The problem at this site is how to cover a strip of nonpolar side chains while accommodating the charged and polar groups around it. The target is a response regulatory domain-containing protein, and the binder is a helical minibinder of 76 residues. Every structure here is a prediction, and every effect rests on a computed assessment of the interface, with nothing measured.

Target sequence: MTESLEPIHILLVEDDPGDVLMTQEAFEHHKIRNTLSVVSDGEQALQFLRREAPFEDAERPGLILLDLNLPRKDGREVLSEVKASPELRTIPVVVLTTSEAEEDILRSYDLHANAYVTKPVDFDRFIDVVRQIDNFFVTVVKLPR

Starting binder: HLSDEEQEQILRESFQRYLEEDVRRYRAAAARGDRSEMRFVLQLLEIDVLVMDAQAGPPEMRESRARTAAALKALQ

The two are predicted to dock like this:
Amino acid sequence: MTESLEPIHILLVEDDPGDVLMTQEAFEHHKIRNTLSVVSDGEQALQFLRREAPFEDAERPGLILLDLNLPRKDGREVLSEVKASPELRTIPVVVLTTSEAEEDILRSYDLHANAYVTKPVDFDRFIDVVRQIDNFFVTVVKLPR
Amino acid sequence: HLSDEEQEQILRESFQRYLEEDVRRYRAAAARGDRSEMRFVLQLLEIDVLVMDAQAGPPEMRESRARTAAALKALQ
């Protein structure tokens, strides 16, 4: 019954500590207060999303940021599993890519990512995605009901 | 207190403004030939539809989703 006006939780799937730090600094620079949870591989990501040990207390994220430059098959498995699950497929997934050429290749596999954002140049676009989703949550939650 | 009709109208108008802003952003990008920005805005519209589907319920949300999906299709 308790309703919260908290920003959405964000799950970052990324194994490179430098990229994690850069993402965290971009949040801070843009004054984004969303909670960012970080996991370093696809198995941990799925455990997090399913609230399996050790993530029994994890908050359901409202956005997944997925870097496919992990073991590549591993990240693609996360995306496929999320989109196949009735419980998870409503969570937007943004794939973090290194180039538009990589994006074109990934689109040809029909993986159904909701957006692609190129690291590190497009952090403003990543922030736009976060704000877009938060705006819809704020509009829906603030109506008197 | 707002009536149900007033609440529905506020939701409809808010989501219509968000949609119109995205369409303007897309068309501005098209006017300057910025294909990367055009693609990104289409992705934002796709996310809007997904989030609206997750909030399924009131008729105004279904209507706003339909308008957004139609705009997305028309821009492609």
């Amino acid at each position: 019954m308790t309703e919260s006006l908290e920003p959405i939780h964000i799950l970052l799937v990324e194994d490179d500590p430098g990229d994690v730090l850069m993402t965290q600094e971009a949040f801070e620079h843009h004054k984004i207060r969303n909670t960012l949870s970080v996991v370093s591989d696809g198995e941990q990501a799925l455990q997090f999303l399913r609230r399996e040990a050790p993530f029994e207390d994890a908050e359901r994220p409202g956005l997944i940021l997925l870097d496919l430059n992990l073991p590549r098959k591993d990240g693609r498995e996360v995306l496929s599993e999320v989109k196949a699950s009735p419980e998870l497929r409503t969570i937007p997934v943004v794939v973090l890519t290194t180039s538009e050429a990589e994006e074109d290749i990934l689109r040809s596999y029909d993986l159904h990512a909701n957006a692609y954002v190129t690291k590190p140049v497009d952090f403003d676009r990543f922030i736009d995605v976060v704000r877009q989703i938060d705006n819809f949550f704020v509009t829906v939650v603030k109506l008197p009901r | 207190h707002l009536s149900d009709e007033e609440q529905e109208q506020i939701l409809r108008e808010s989501f219509q403004r968000y949609l119109e802003e995205d369409v303007r952003r897309y068309r501005a990008a098209a006017a300057r030939g910025d294909r990367s920005e055009m693609r990104f805005v289409l992705q934002l519209l796709e996310i809007d539809v997904l989030v609206m589907d997750a909030q399924a319920g009131p008729p105004e949300m279904r209507e706003s989703r339909a308008r957004t999906a139609a705009a997305l299709k028309a821009l492609q």

Each trial mutates the baseline, meaning the best binder so far, and is compared with it.

Trial 1. With Pro58Leu in place, the binder is predicted to bind better. This loop position only grazes target Arg145, as either proline or leucine, so the contacts do not explain the gain. Leu58 joins the baseline.

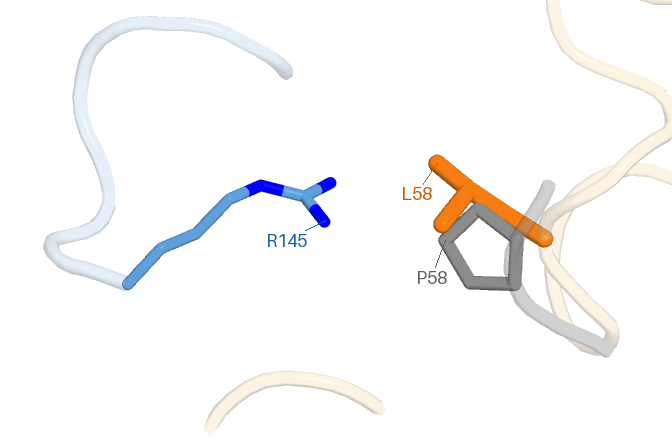
Pro58Leu beside target Arg145, with the old side chain in gray, the new one in orange and target residues in blue. Each close-up shows one of several predicted models, with close polar atoms joined by dashes; some don't hold up in repeat predictions, and the text doesn't count them.

Trial 2. In silico, Leu50Ala should lower affinity. Leu50, on helix 2, rests against target Thr90 and Pro92, whereas alanine scarcely reaches Thr90 and Asn114. Binder Ala54 also loses Thr90. Although contacts form elsewhere, a methyl group probably leaves too much of this target loop uncovered. Leu50 stays.

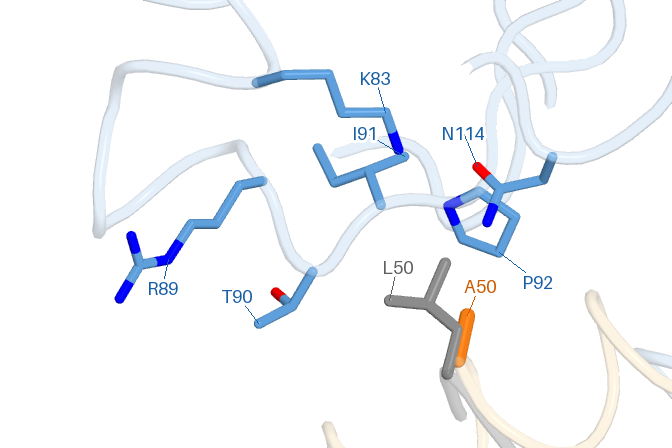
Leu50Ala with target Thr90, Pro92 and Asn114.

Trial 3. In the model, the Phe40Glu form performs far worse than the baseline. The helix 2 phenylalanine lies against target Arg125, Asp128 and Val129, and the mutant cannot be placed reliably. A likely cause is the exchange of a broad nonpolar ring for a carboxylate, which is costly to bury near Asp128.

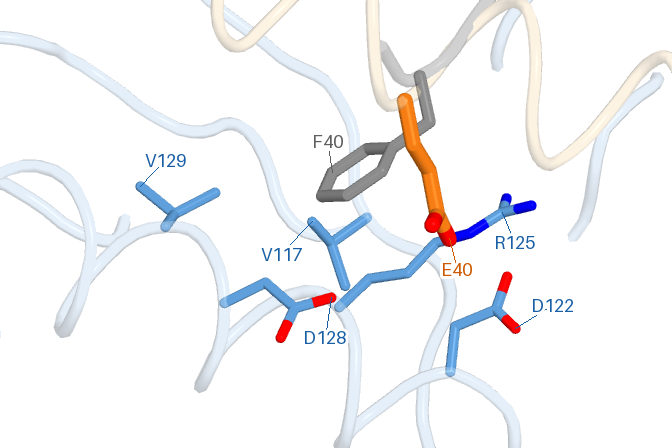
Phe40Glu overlaid on the baseline pose, with target Arg125, Asp128 and Val129.

Trial 4. The call for Leu44His with Asp48Leu is that predicted binding is sharply down. On helix 2, Leu44 contacts target Val129 and Gln132, while Asp48 hydrogen-bonds to Gln132. No dependable complex emerges for the pair. It puts a polar ring at a packing position and removes a hydrogen-bonding side chain, and either change could be responsible.

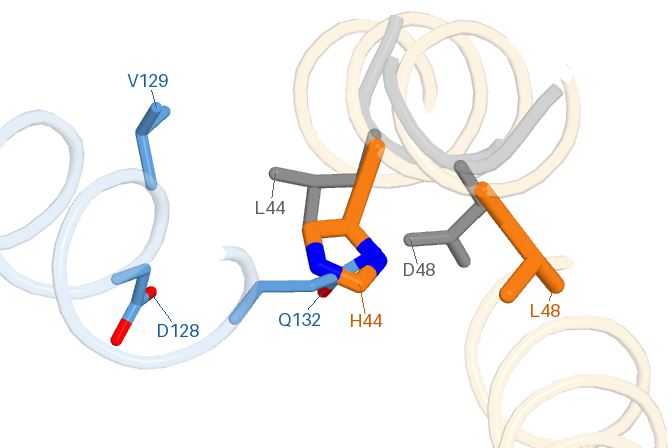
Leu44His and Asp48Leu overlaid on the baseline pose, with target Asp128, Val129 and Gln132.

Trial 5. The Arg25Lys, Glu46His, Leu58Tyr mutant is expected to bind far less avidly than the baseline. Arg25, on helix 1, forms a salt bridge with target Asp128, while Glu46 and Leu58 only brush target Asn114 and Arg145, respectively. The mutant's placement is uncertain. The shorter lysine may bridge less well, but its effect is not isolated.

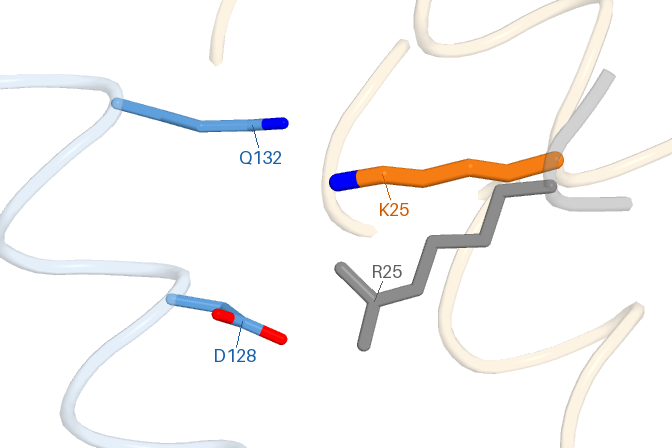
Arg25Lys with target Asp128 and Gln132.

Trial 6. The Phe40Tyr variant, set against the baseline, is a much weaker predicted binder. One added hydroxyl leaves the model without a trustworthy arrangement. In this background, the space the ring occupies among target Arg125, Asp128 and Val129 may not readily accept a polar tip.

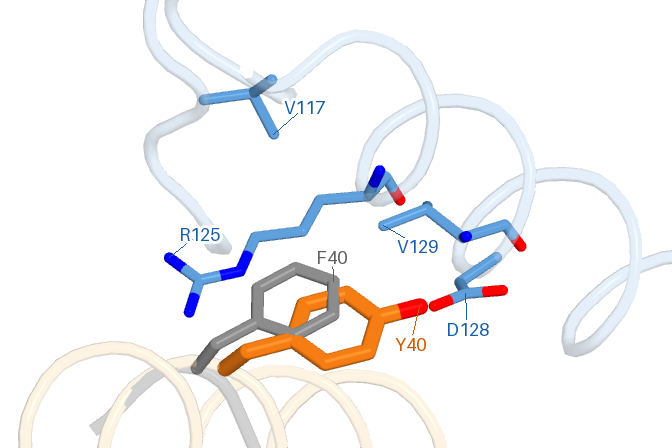
Phe40Tyr overlaid on the baseline pose, with target Val117, Arg125, Asp128 and Val129.

Trial 7. With Ile47Thr in place, the binder is predicted to bind far worse. Ile47, on helix 2, meets a nonpolar patch of target Pro92, Val129 and Ile133, and the mutant finds no convincing fit. Threonine keeps the branched shape but is smaller and polar, which probably suits the patch poorly.

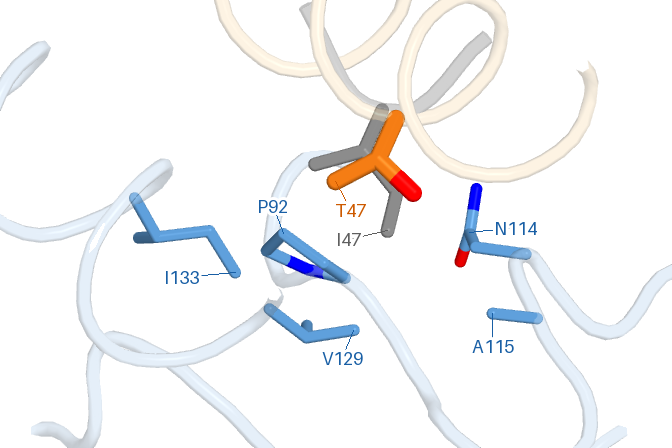
Ile47Thr with target Pro92, Val129 and Ile133.

Trial 8. In silico, Leu50Trp should reduce affinity. The indole keeps target Thr90 and Pro92 and adds Arg89, Ile91 and Asn114. Among other shifts, however, binder Ile47 loses Pro92, so the wider coverage may come at the expense of neighbouring packing. The baseline stands.

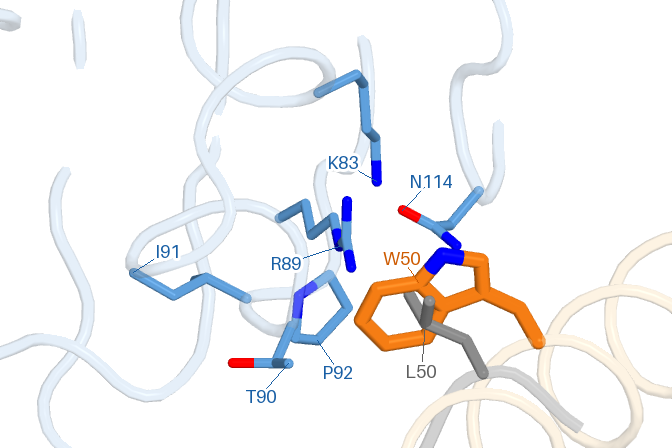
Leu50Trp with target Arg89, Thr90, Ile91, Pro92 and Asn114.

Trial 9. The form carrying Arg39Met and Met61Arg performs worse than the baseline in the model. On helix 2, Met39 removes a like-charge approach to target Arg107 but gives up the salt bridge to Asp104. On helix 3, Arg61 replaces packing against target Phe136 with a hydrogen bond to its backbone. The lost bridge is a plausible cost, though either mutation could contribute.

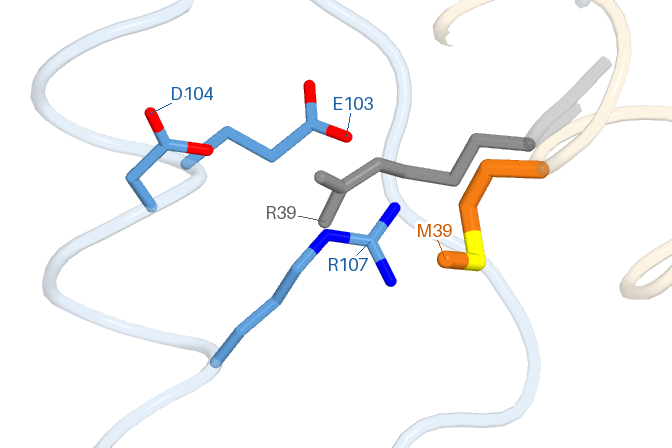
Arg39Met with target Glu103, Asp104 and Arg107.

Trial 10. For Ile47Trp, computed binding is steeply down. No reliable structure shows what replaces the isoleucine contacts with target Pro92, Val129 and Ile133. Taken with the threonine result, this suggests that the patch needs a nonpolar side chain but lacks room for an indole.

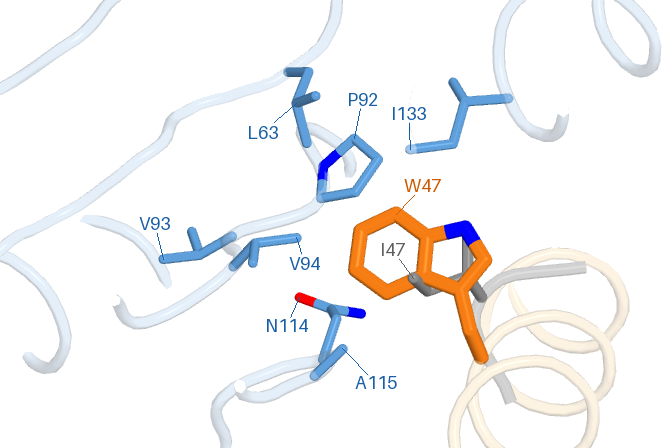
Ile47Trp with target Pro92, Val94, Ala115 and Ile133.

Trial 11. The Leu11Ala, Tyr18Gln mutant is expected to bind more avidly than the baseline. Both positions lie on helix 1. Ala11 gives up leucine's packing against target Thr139 and Leu143. Gln18 trades tyrosine's hydrogen bond to Thr139 for one to target Asn135, and settles against Gln132 and Phe136. A flexible amide may suit this partly polar surface, but the credit cannot be divided. Both mutations carry forward.

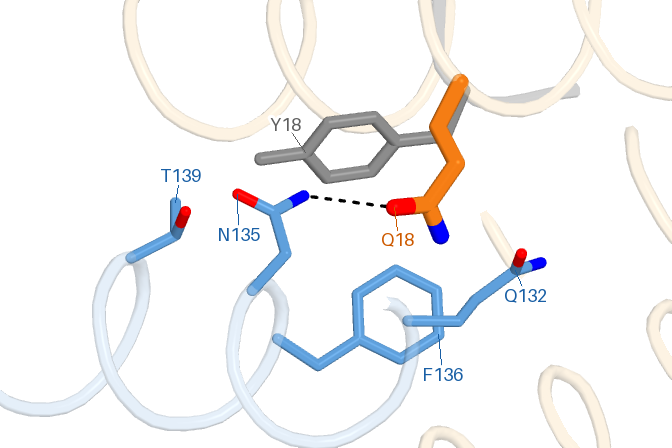
Tyr18Gln with target Gln132, Asn135, Phe136 and Thr139.

Trial 12. The Gln18Lys, Leu50Gln variant is a weaker predicted binder than the baseline. Lys18 hydrogen-bonds to target Gln132 but lets go of Asn135 and Phe136, and binder Asp22 loses its own bond to Gln132. Gln50 swaps packing against target Thr90 and Pro92 for hydrogen bonds to Asn114 and the Arg89 backbone. The new bonds apparently do not repay these losses.

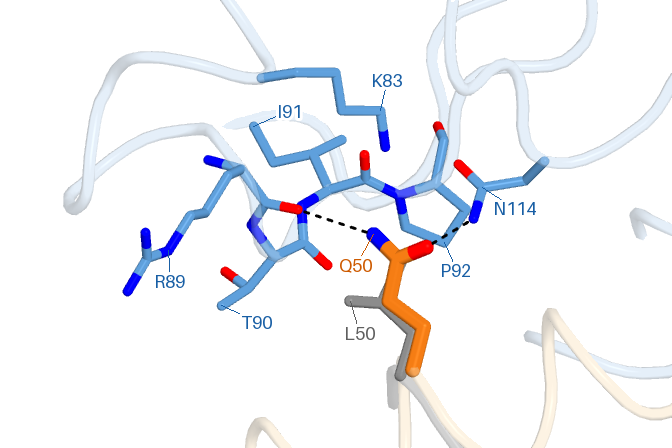
Leu50Gln with target Arg89, Thr90, Pro92 and Asn114.

Trial 13. With Glu8Ser, Phe40Tyr and Gln55Ser in place, the binder is predicted to bind worse. The serines, on helices 1 and 2, hardly engage the target. Tyr40 now finds a position against target Arg125 and Val129, hydrogen-bonding to the Arg125 backbone, but lacks the Asp128 contact, and binder Ile47 loses Val129. The drop is milder than in trial 6, perhaps because of the serines or the changed baseline.

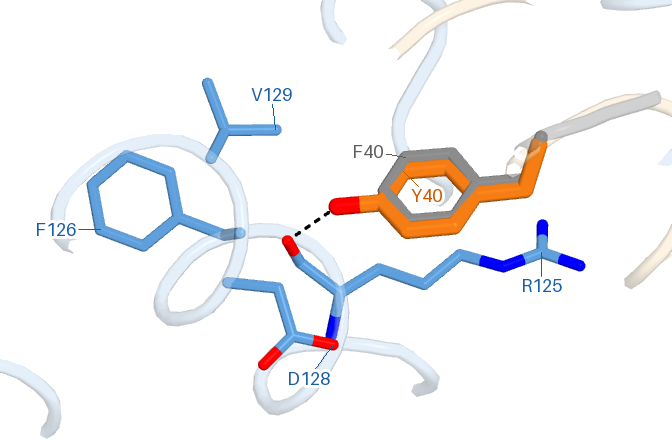
Phe40Tyr with target Arg125, Phe126, Asp128 and Val129.

Trial 14. The Phe40Asp, Glu60Leu form performs far worse than the baseline in the model, with no settled binding arrangement. Glu60, on helix 3, has no steady partner in this comparison. Suspicion falls on replacing the ring with an acid near target Asp128, as in trial 3, although the two mutations are not separated.

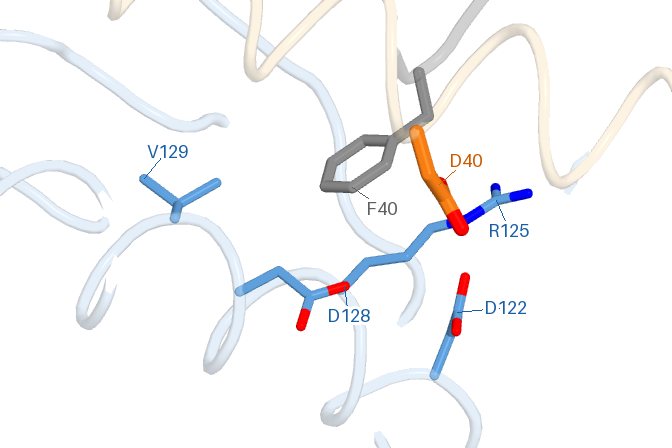
Phe40Asp overlaid on the baseline pose, with target Asp122, Arg125, Asp128 and Val129.

Trial 15. The call for Met61Val is that predicted binding is up. This helix 3 position shifts its packing from target Val140 to Phe136, and binder Val51 gains target Pro92. The compact side chain may let the helices seat more snugly. Val61 enters the baseline.

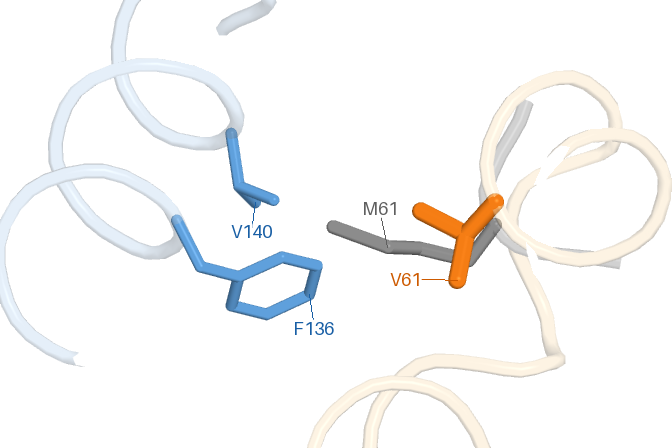
Met61Val with target Phe136 and Val140.

Trial 16. The Gln7Leu, Val51Leu, Glu60Val mutant is expected to bind more avidly than the baseline. On helix 1, Leu7 rests against target Pro144, which glutamine only skims. On helix 2, Leu51 keeps target Pro92, Phe136 and Phe137 and also reaches Ile133. Val60 retains target Leu143 but gives up a salt bridge to Arg145. Elsewhere, binder Ile47 loses target Val129, and binder Val61 loses Phe136. The added nonpolar packing plausibly outweighs these losses, though no single mutation can claim the gain. All three are kept.

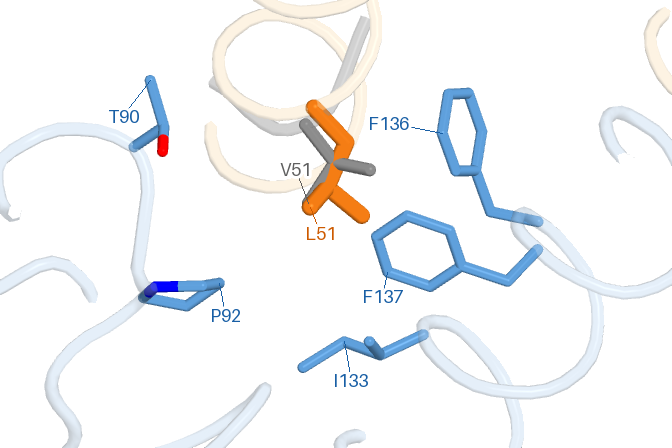
Val51Leu with target Pro92, Ile133, Phe136 and Phe137.

The best design overall carries Gln7Leu, Leu11Ala, Tyr18Gln, Val51Leu, Pro58Leu, Glu60Val and Met61Val. It is predicted to bind far better than the start, and its interface is modelled with confidence.

Final binder: HLSDEELEQIARESFQRQLEEDVRRYRAAAARGDRSEMRFVLQLLEIDVLLMDAQAGLPVVRESRARTAAALKALQ

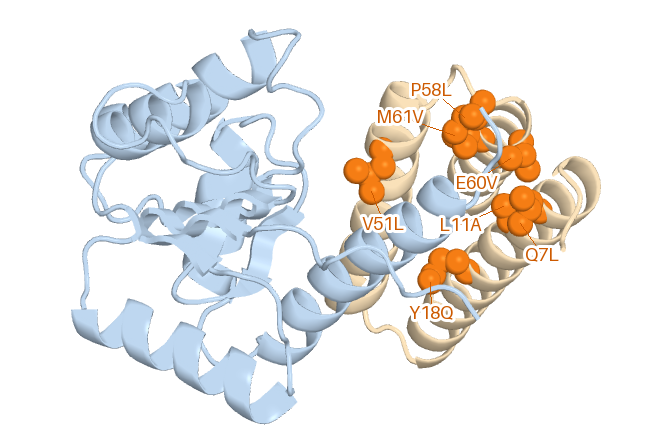
The final complex, with the target in pale blue, the binder in pale orange and the side chains that differ from the start as orange spheres.

The predictions favor a binder whose helix 2 presents nonpolar side chains of well-matched size. Single mutations support phenylalanine at 40 against target Arg125, Asp128 and Val129, isoleucine at 47 against Pro92 and Ile133, and leucine at 50 against Thr90 and Pro92. Binder Leu44 and Leu51 extend this face, although they are tested only in combinations. Toward the target's C-terminal end, leucine at binder position 58 and valine at 61 are each favored, while Leu7, Ala11 and Val60 belong to favorable groups of mutations.

Around this core, the favored designs keep polar partners, again on evidence from combined mutations. Binder Arg25 and Arg39 pair with target Asp128 and Asp104, and binder Gln18, Asp22 and Asp48 gather around target Gln132. The predictions argue against an acid or a tyrosine at 40, threonine or tryptophan at 47, and a much smaller or larger residue at 50. They also caution against gaining hydrogen bonds at the cost of nonpolar packing that already fits.